Client: My target is a DUF1285 domain-containing protein from Acetobacteraceae, and my binder is a 66-residue minibinder.

Target: MSLCSKQTSLHEKITQQDQPLPRLPFHICRDGTWLYRGSPIKRKALICLFASLLRRDSMGRYWLKSTTESGLIHVEDVPFMAIELDFRGKCNRHQTLCFRTNVDELICLGEDHPLICDWDRPLEDSTVPYIHVRDGEGDKPILARVSRALLFELAALATIGHVNGKACLGVWSRNCFFPLSRLADKE

Starting binder: MSAAEKRYIKLLAQFNKVMRTVREIDQSGGKPSKANDDKLDMMFDLVVAAWLRYKRVKAEEEARNQ

A model of the two together, with the target as the first chain:
């Protein structure tokens, strides 16, 4: 240890600001499996409880936060998966598309819970869409990934629309249009 | 704060203490005992039941206030 190391109240505060953030041994896999210390959590009710404590900070890091303990966790992609789609109303712009997540949250697409998709591509080149589940800090949302099976269900409900003058396929929910893929400009 | 919320917070705090003990043993290179695992399982059932009751009470309060 060099002679420039010293203990003061201020230096301890500066050093504590540089300390590694606390971690908890949770890992959320791409397939939605929650691991605790490397072993799958089998009880869905416990997963749903921990999901209620999930937060995302302004740097995009994921936390489990409770009144007595908080810590960083590892998330491979996004923490949730949309596993069921529920259609409500008539087949028009006022219909409501609701997703149920693997942690039993019901998310109805709309202005407050948008579908997020890199839509300005042909369908075969599209990336997997996401849905907004809840807000995080600094415009870092907590998302659910839409499964491939649900993407096909969405595509079956898609209609032609326009975004910035570009023709696209998309879905209506609660009078909002959410694009899924670009259509060819001609043909 | 409702009685359901107070119970949930209290049980979650107790559960977090057990989880911290297990984590500290693991970080020191030891292995948690079967007794620690059994205590987690028991506390798990209690905290989940309290959490579900708290959610139900909160939903009923929100419906009443509409």

What is the site like?

Consultant: A target helix offers hydrophobic Leu46, Leu49, Phe50 and Leu53, alongside the strand aromatics Phe26 and Tyr36. Its loops add Arg37, Arg43 and a polar stretch from Ser66 to Glu69. All structures and effects on binding here are computed, with none tested experimentally.

Client: What does Tyr8Leu do in the binder's first helix?

Consultant: The modelled interface deteriorates. Tyrosine grazes target Leu49, Ser52 and Leu53, whereas leucine finds no lasting partner. The pose shifts, and binder Asp26 loses its salt bridge to target Arg37, so the ring may help position the helix.

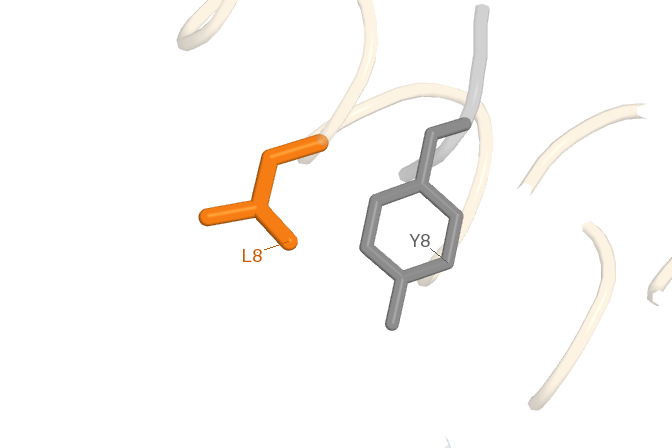
Tyr8Leu, with the old binder overlaid on the new pose, shows the old side chain in gray and the new in orange; target residues, blue in other close-ups, are too distant to draw. Only one of the repeated predictions is pictured each time, with dashes for its possible hydrogen bonds; the description keeps to bonds found in a majority of the models.

Client: And Ala13Gln, along the same helix?

Consultant: It also makes the modelled interface deteriorate. Alanine only brushes target Thr68, while glutamine packs against it. That closer contact doesn't explain the loss.

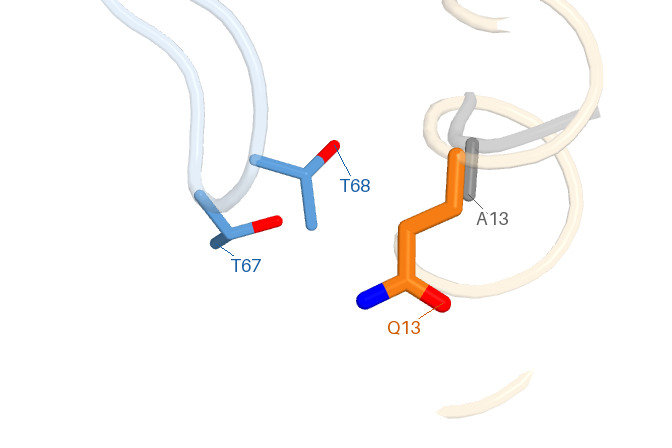
Ala13Gln is shown with target Thr67 and Thr68.

Client: How does Met19Asn fare?

Consultant: The modelled interface deteriorates sharply. Methionine lies against target Phe26, Tyr36 and Phe50; with asparagine, the binder cannot be placed reliably. A short polar amide probably suits this aromatic patch poorly.

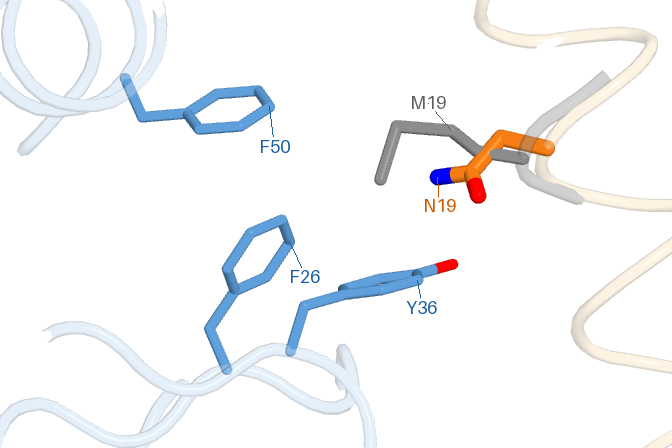
Met19Asn is overlaid on the earlier pose beside target Phe26, Tyr36 and Phe50.

Client: What about Asp26Gln, late in the first helix?

Consultant: There is a large deterioration in the modelled interface. Aspartate packs against target Arg37 and forms a salt bridge with it. Neutral glutamine cannot pair charges, which may be why the pose becomes uncertain.

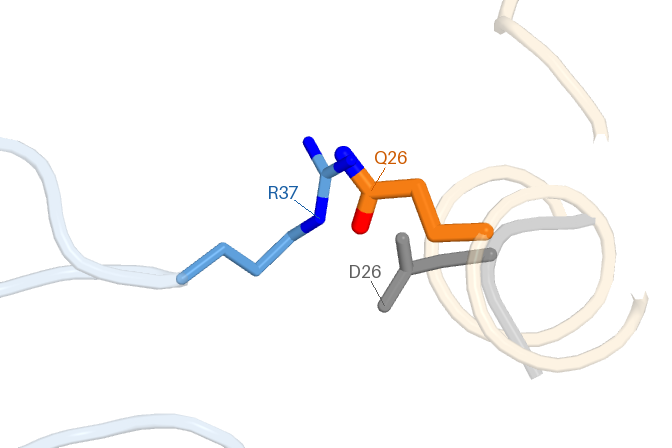
Asp26Gln appears on the earlier pose with target Arg37.

Client: And Phe44Leu, in the second helix?

Consultant: The modelled interface deteriorates greatly. Phenylalanine rests against target Arg43 and Leu46, while the leucine design has no dependable pose. Hydrophobicity alone seems insufficient; the broad, flat ring may matter.

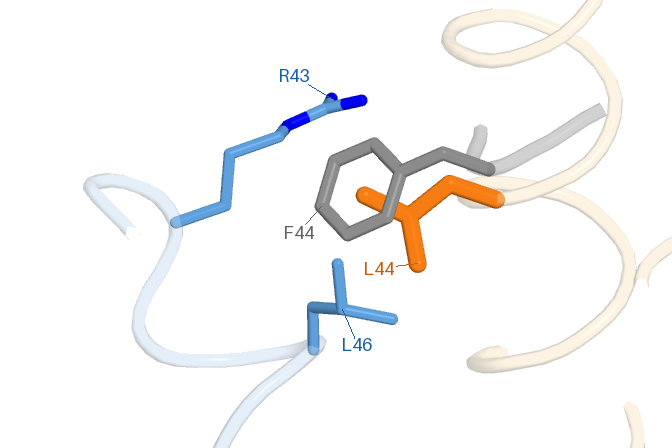
Phe44Leu is shown with target Arg43 and Leu46.

Client: What happens with Arg23Gly in the binder's first helix?

Consultant: This design's modelled interface deteriorates. Arginine packs against target Leu24 and Pro25 and pairs with Glu69, whereas glycine merely grazes target Tyr36. Binder Asn16 also loses its hydrogen bond to target Thr68. A new backbone hydrogen bond between binder Met19 and target Tyr36 apparently cannot compensate.

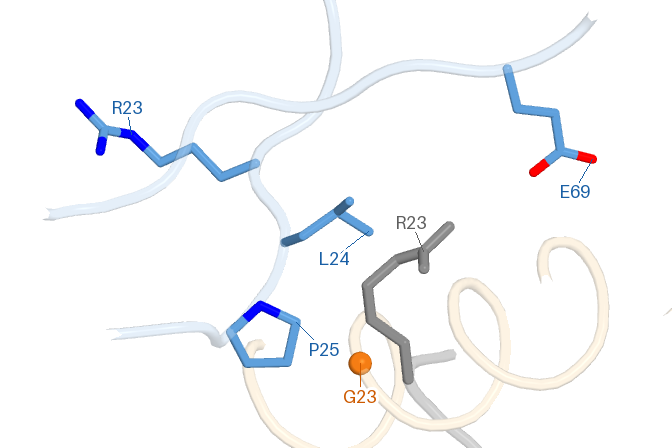
Binder Arg23Gly appears with the target's own Arg23, Leu24, Pro25 and Glu69.

Client: How about Arg20Tyr, a turn earlier?

Consultant: The modelled interface deteriorates severely. Arginine makes a salt bridge to target Glu69, and with tyrosine no trustworthy pose emerges. Losing the positive charge is a likely cause.

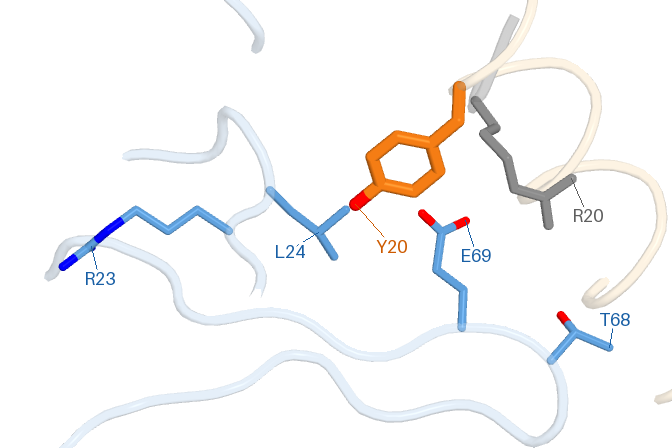
Arg20Tyr is overlaid on the earlier pose near target Arg23, Leu24, Thr68 and Glu69.

Client: And Arg20Pro?

Consultant: Again the modelled interface deteriorates severely, leaving the binder's placement unresolved. Proline likewise cannot pair with target Glu69 and, lacking a backbone amide hydrogen, may also disrupt the helix.

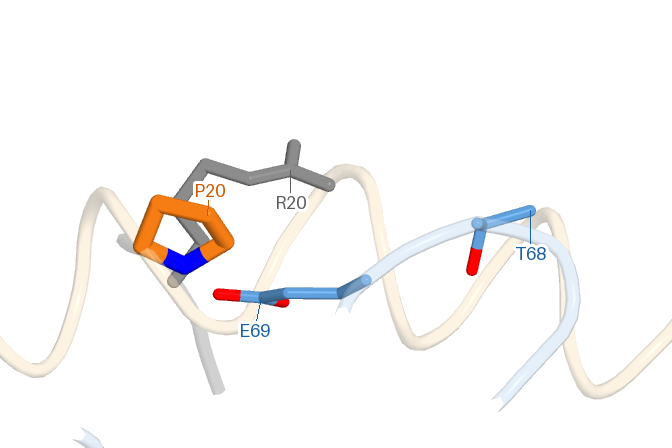
Arg20Pro appears on the earlier pose with target Thr68 and Glu69.

Client: What does Met19Ile give?

Consultant: A steep deterioration of the modelled interface. Methionine's aromatic contacts give way to an uncertain pose, although isoleucine is hydrophobic too. Taken with asparagine, this suggests a need for methionine's long, flexible, unbranched shape.

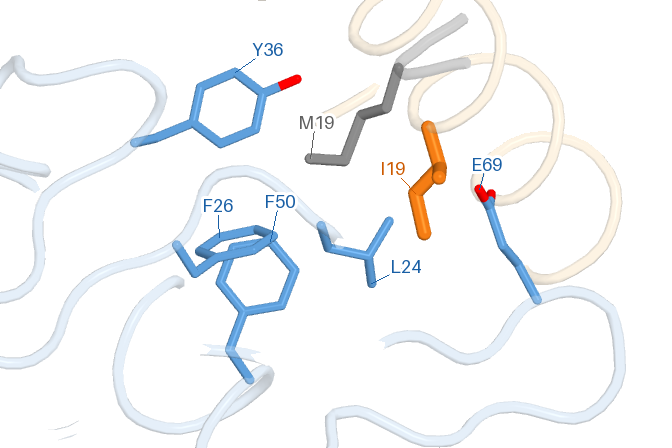
Met19Ile is overlaid on the earlier pose among target Leu24, Phe26, Tyr36, Phe50 and Glu69.

Client: What about Met42Lys, in the second helix?

Consultant: The modelled interface deteriorates. Neither side chain keeps contact with the target, so the contacts offer no explanation.

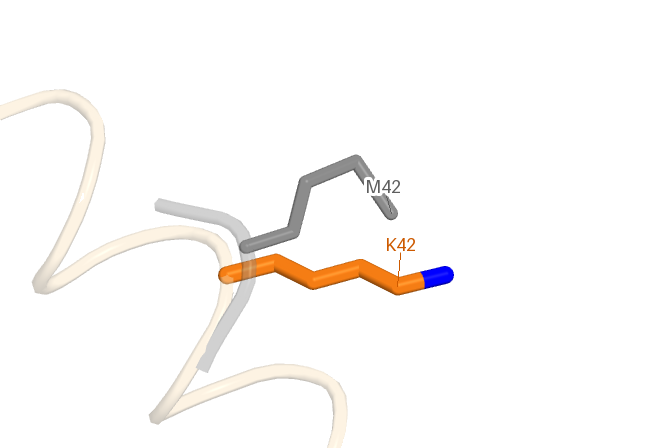
Met42Lys is shown with no target residue near enough to draw.

Client: How does Ala13Lys compare?

Consultant: With lysine, the modelled interface deteriorates. It packs against target Thr68, which alanine only skims, but binder Met19, Arg23 and Phe44 lose packing with target Phe50, Pro25 and Arg43, respectively. Since glutamine also loses ground, a small residue may fit best here.

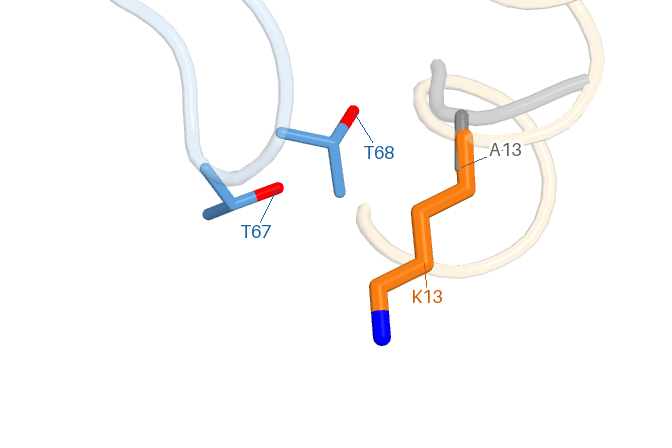
Ala13Lys appears beside target Thr67 and Thr68.

Client: And Arg23Ile in the binder?

Consultant: The modelled interface deteriorates drastically, and no reliable pose remains. Like glycine, isoleucine cannot replace the salt bridge to target Glu69. Its branched bulk may fit awkwardly as well, which could explain the larger loss.

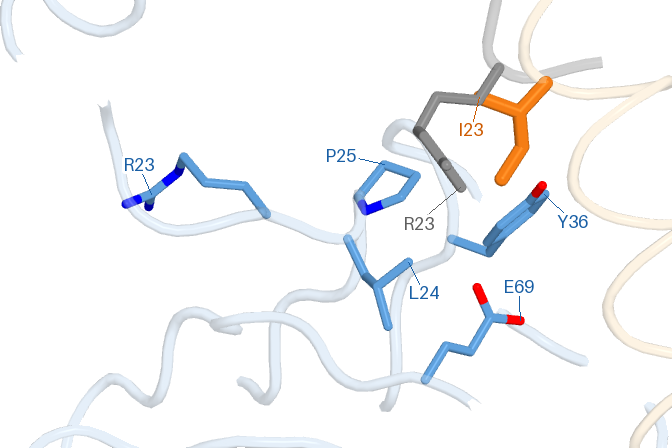
Binder Arg23Ile is shown with target Arg23, Leu24, Pro25, Tyr36 and Glu69.

Client: What does Asp37Met do in the second helix?

Consultant: The modelled interface improves greatly, and this replaces the start as the working design. Aspartate has no steady partner, while methionine lightly touches target Arg37. Binder Leu12, Asn16 and Leu40 gain packing with target Ser66, Glu69 and Tyr36, respectively, though binder Arg23 loses target Pro25. Methionine's own contact is so faint that the benefit may come indirectly, through better seating of both helices.

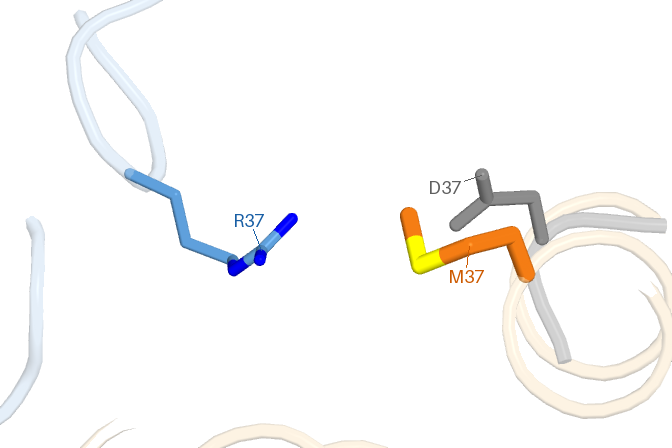
Asp37Met appears beside target Arg37.

Client: With that carried forward, how does Phe15Val fare in the first helix?

Consultant: It improves the modelled interface and joins the working design. Phenylalanine lies against target Phe50; valine, in a shifted pose, meets target Leu49, Leu53 and Ser66. Binder Leu11 gains target Leu49, and binder Leu12 gains a backbone hydrogen bond with target Ser66, while binder Met19 loses target Phe26. The smaller side chain probably lets the helix settle differently.

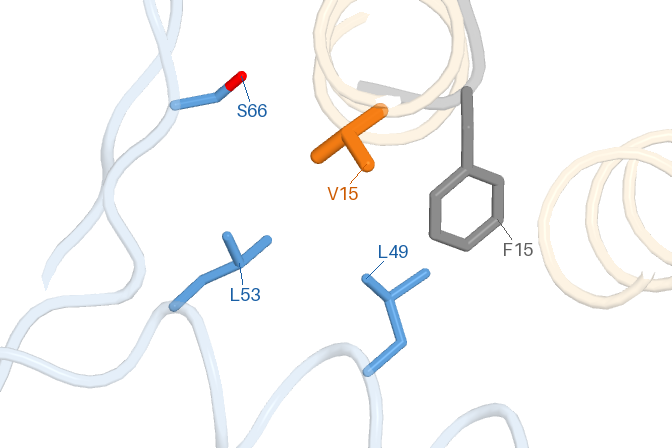
Phe15Val, with the old binder overlaid on the new pose, is shown with target Leu49, Leu53 and Ser66.

Client: And Pro32Tyr, in the binder's loop?

Consultant: The modelled interface is essentially unchanged, so the working design keeps proline. Both residues pack against target Arg37. Binder Asp26 loses its salt bridge to that arginine, without an evident net cost.

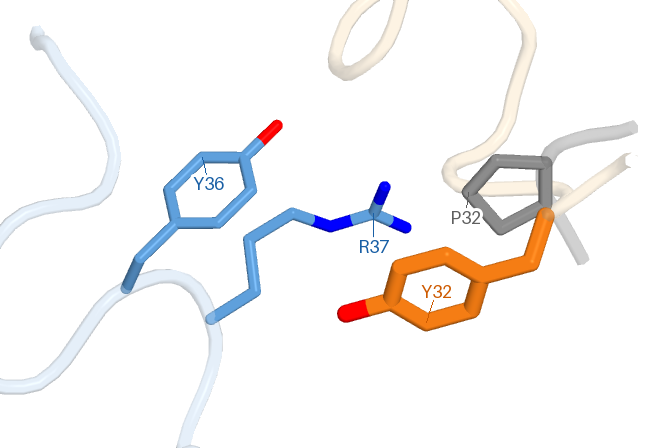
Pro32Tyr, with the old binder overlaid on the new pose, appears near target Tyr36 and Arg37.

Client: What about Ser28Ala, in the first helix?

Consultant: The modelled interface holds about level, and the substitution is not kept. Neither residue engages the target steadily. The pose shifts, and contacts seem to trade evenly: binder Tyr8 replaces Leu11 against target Leu49, while binder Leu12 exchanges target Ser66 and Thr67 for Leu53.

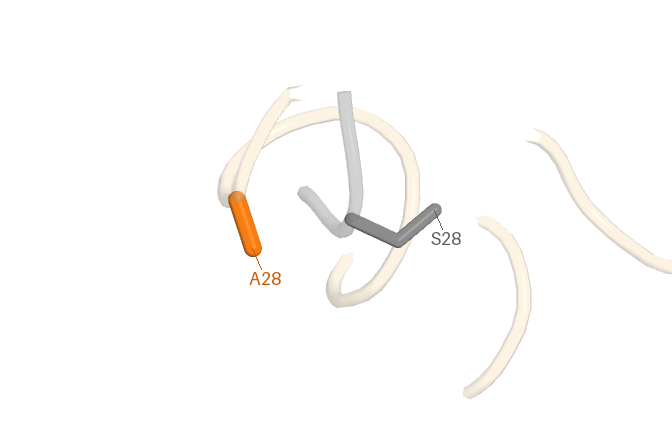
Ser28Ala is shown with no target residue close enough to draw.

Client: Which design is best overall?

Consultant: Asp37Met + Phe15Val, whose modelled interface is confidently placed and greatly improved over the start.

Its sequence: MSAAEKRYIKLLAQVNKVMRTVREIDQSGGKPSKANMDKLDMMFDLVVAAWLRYKRVKAEEEARNQ

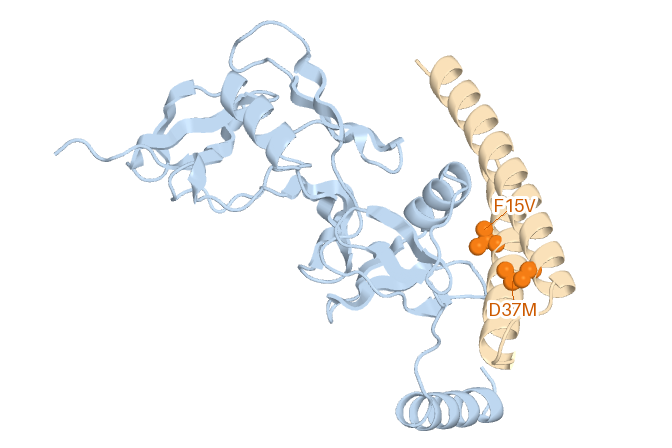
The whole final complex shows the target in pale blue and the binder in pale orange, with the Phe15Val and Asp37Met side chains as orange spheres.

Client: So what does this target want from a binder?

Consultant: The predictions favor hydrophobic packing bordered by complementary charges. On the binder, that means flexible Met19, now against target Leu24, Leu64, Ser66 and Glu69; aromatic Phe44 against target Arg43 and Leu46; compact Val15; and methionine over aspartate at position 37. Binder Arg20 and Arg23 supply positive charges for target Glu69, and binder Asp26 a negative one for target Arg37.

Other modelled contacts are not probed by substitution: binder Asn16 hydrogen-bonds to the target's polar loop, binder Asp41 and Asp45 pair with target Arg43, and binder Val47, Val48 and Trp51 cover the target helix.

The predictions disfavor removing the binder's charges at 20, 23 or 26, shortening or branching Met19, swapping Tyr8 or Phe44 for leucine, placing long polar side chains at 13, and putting lysine at 42.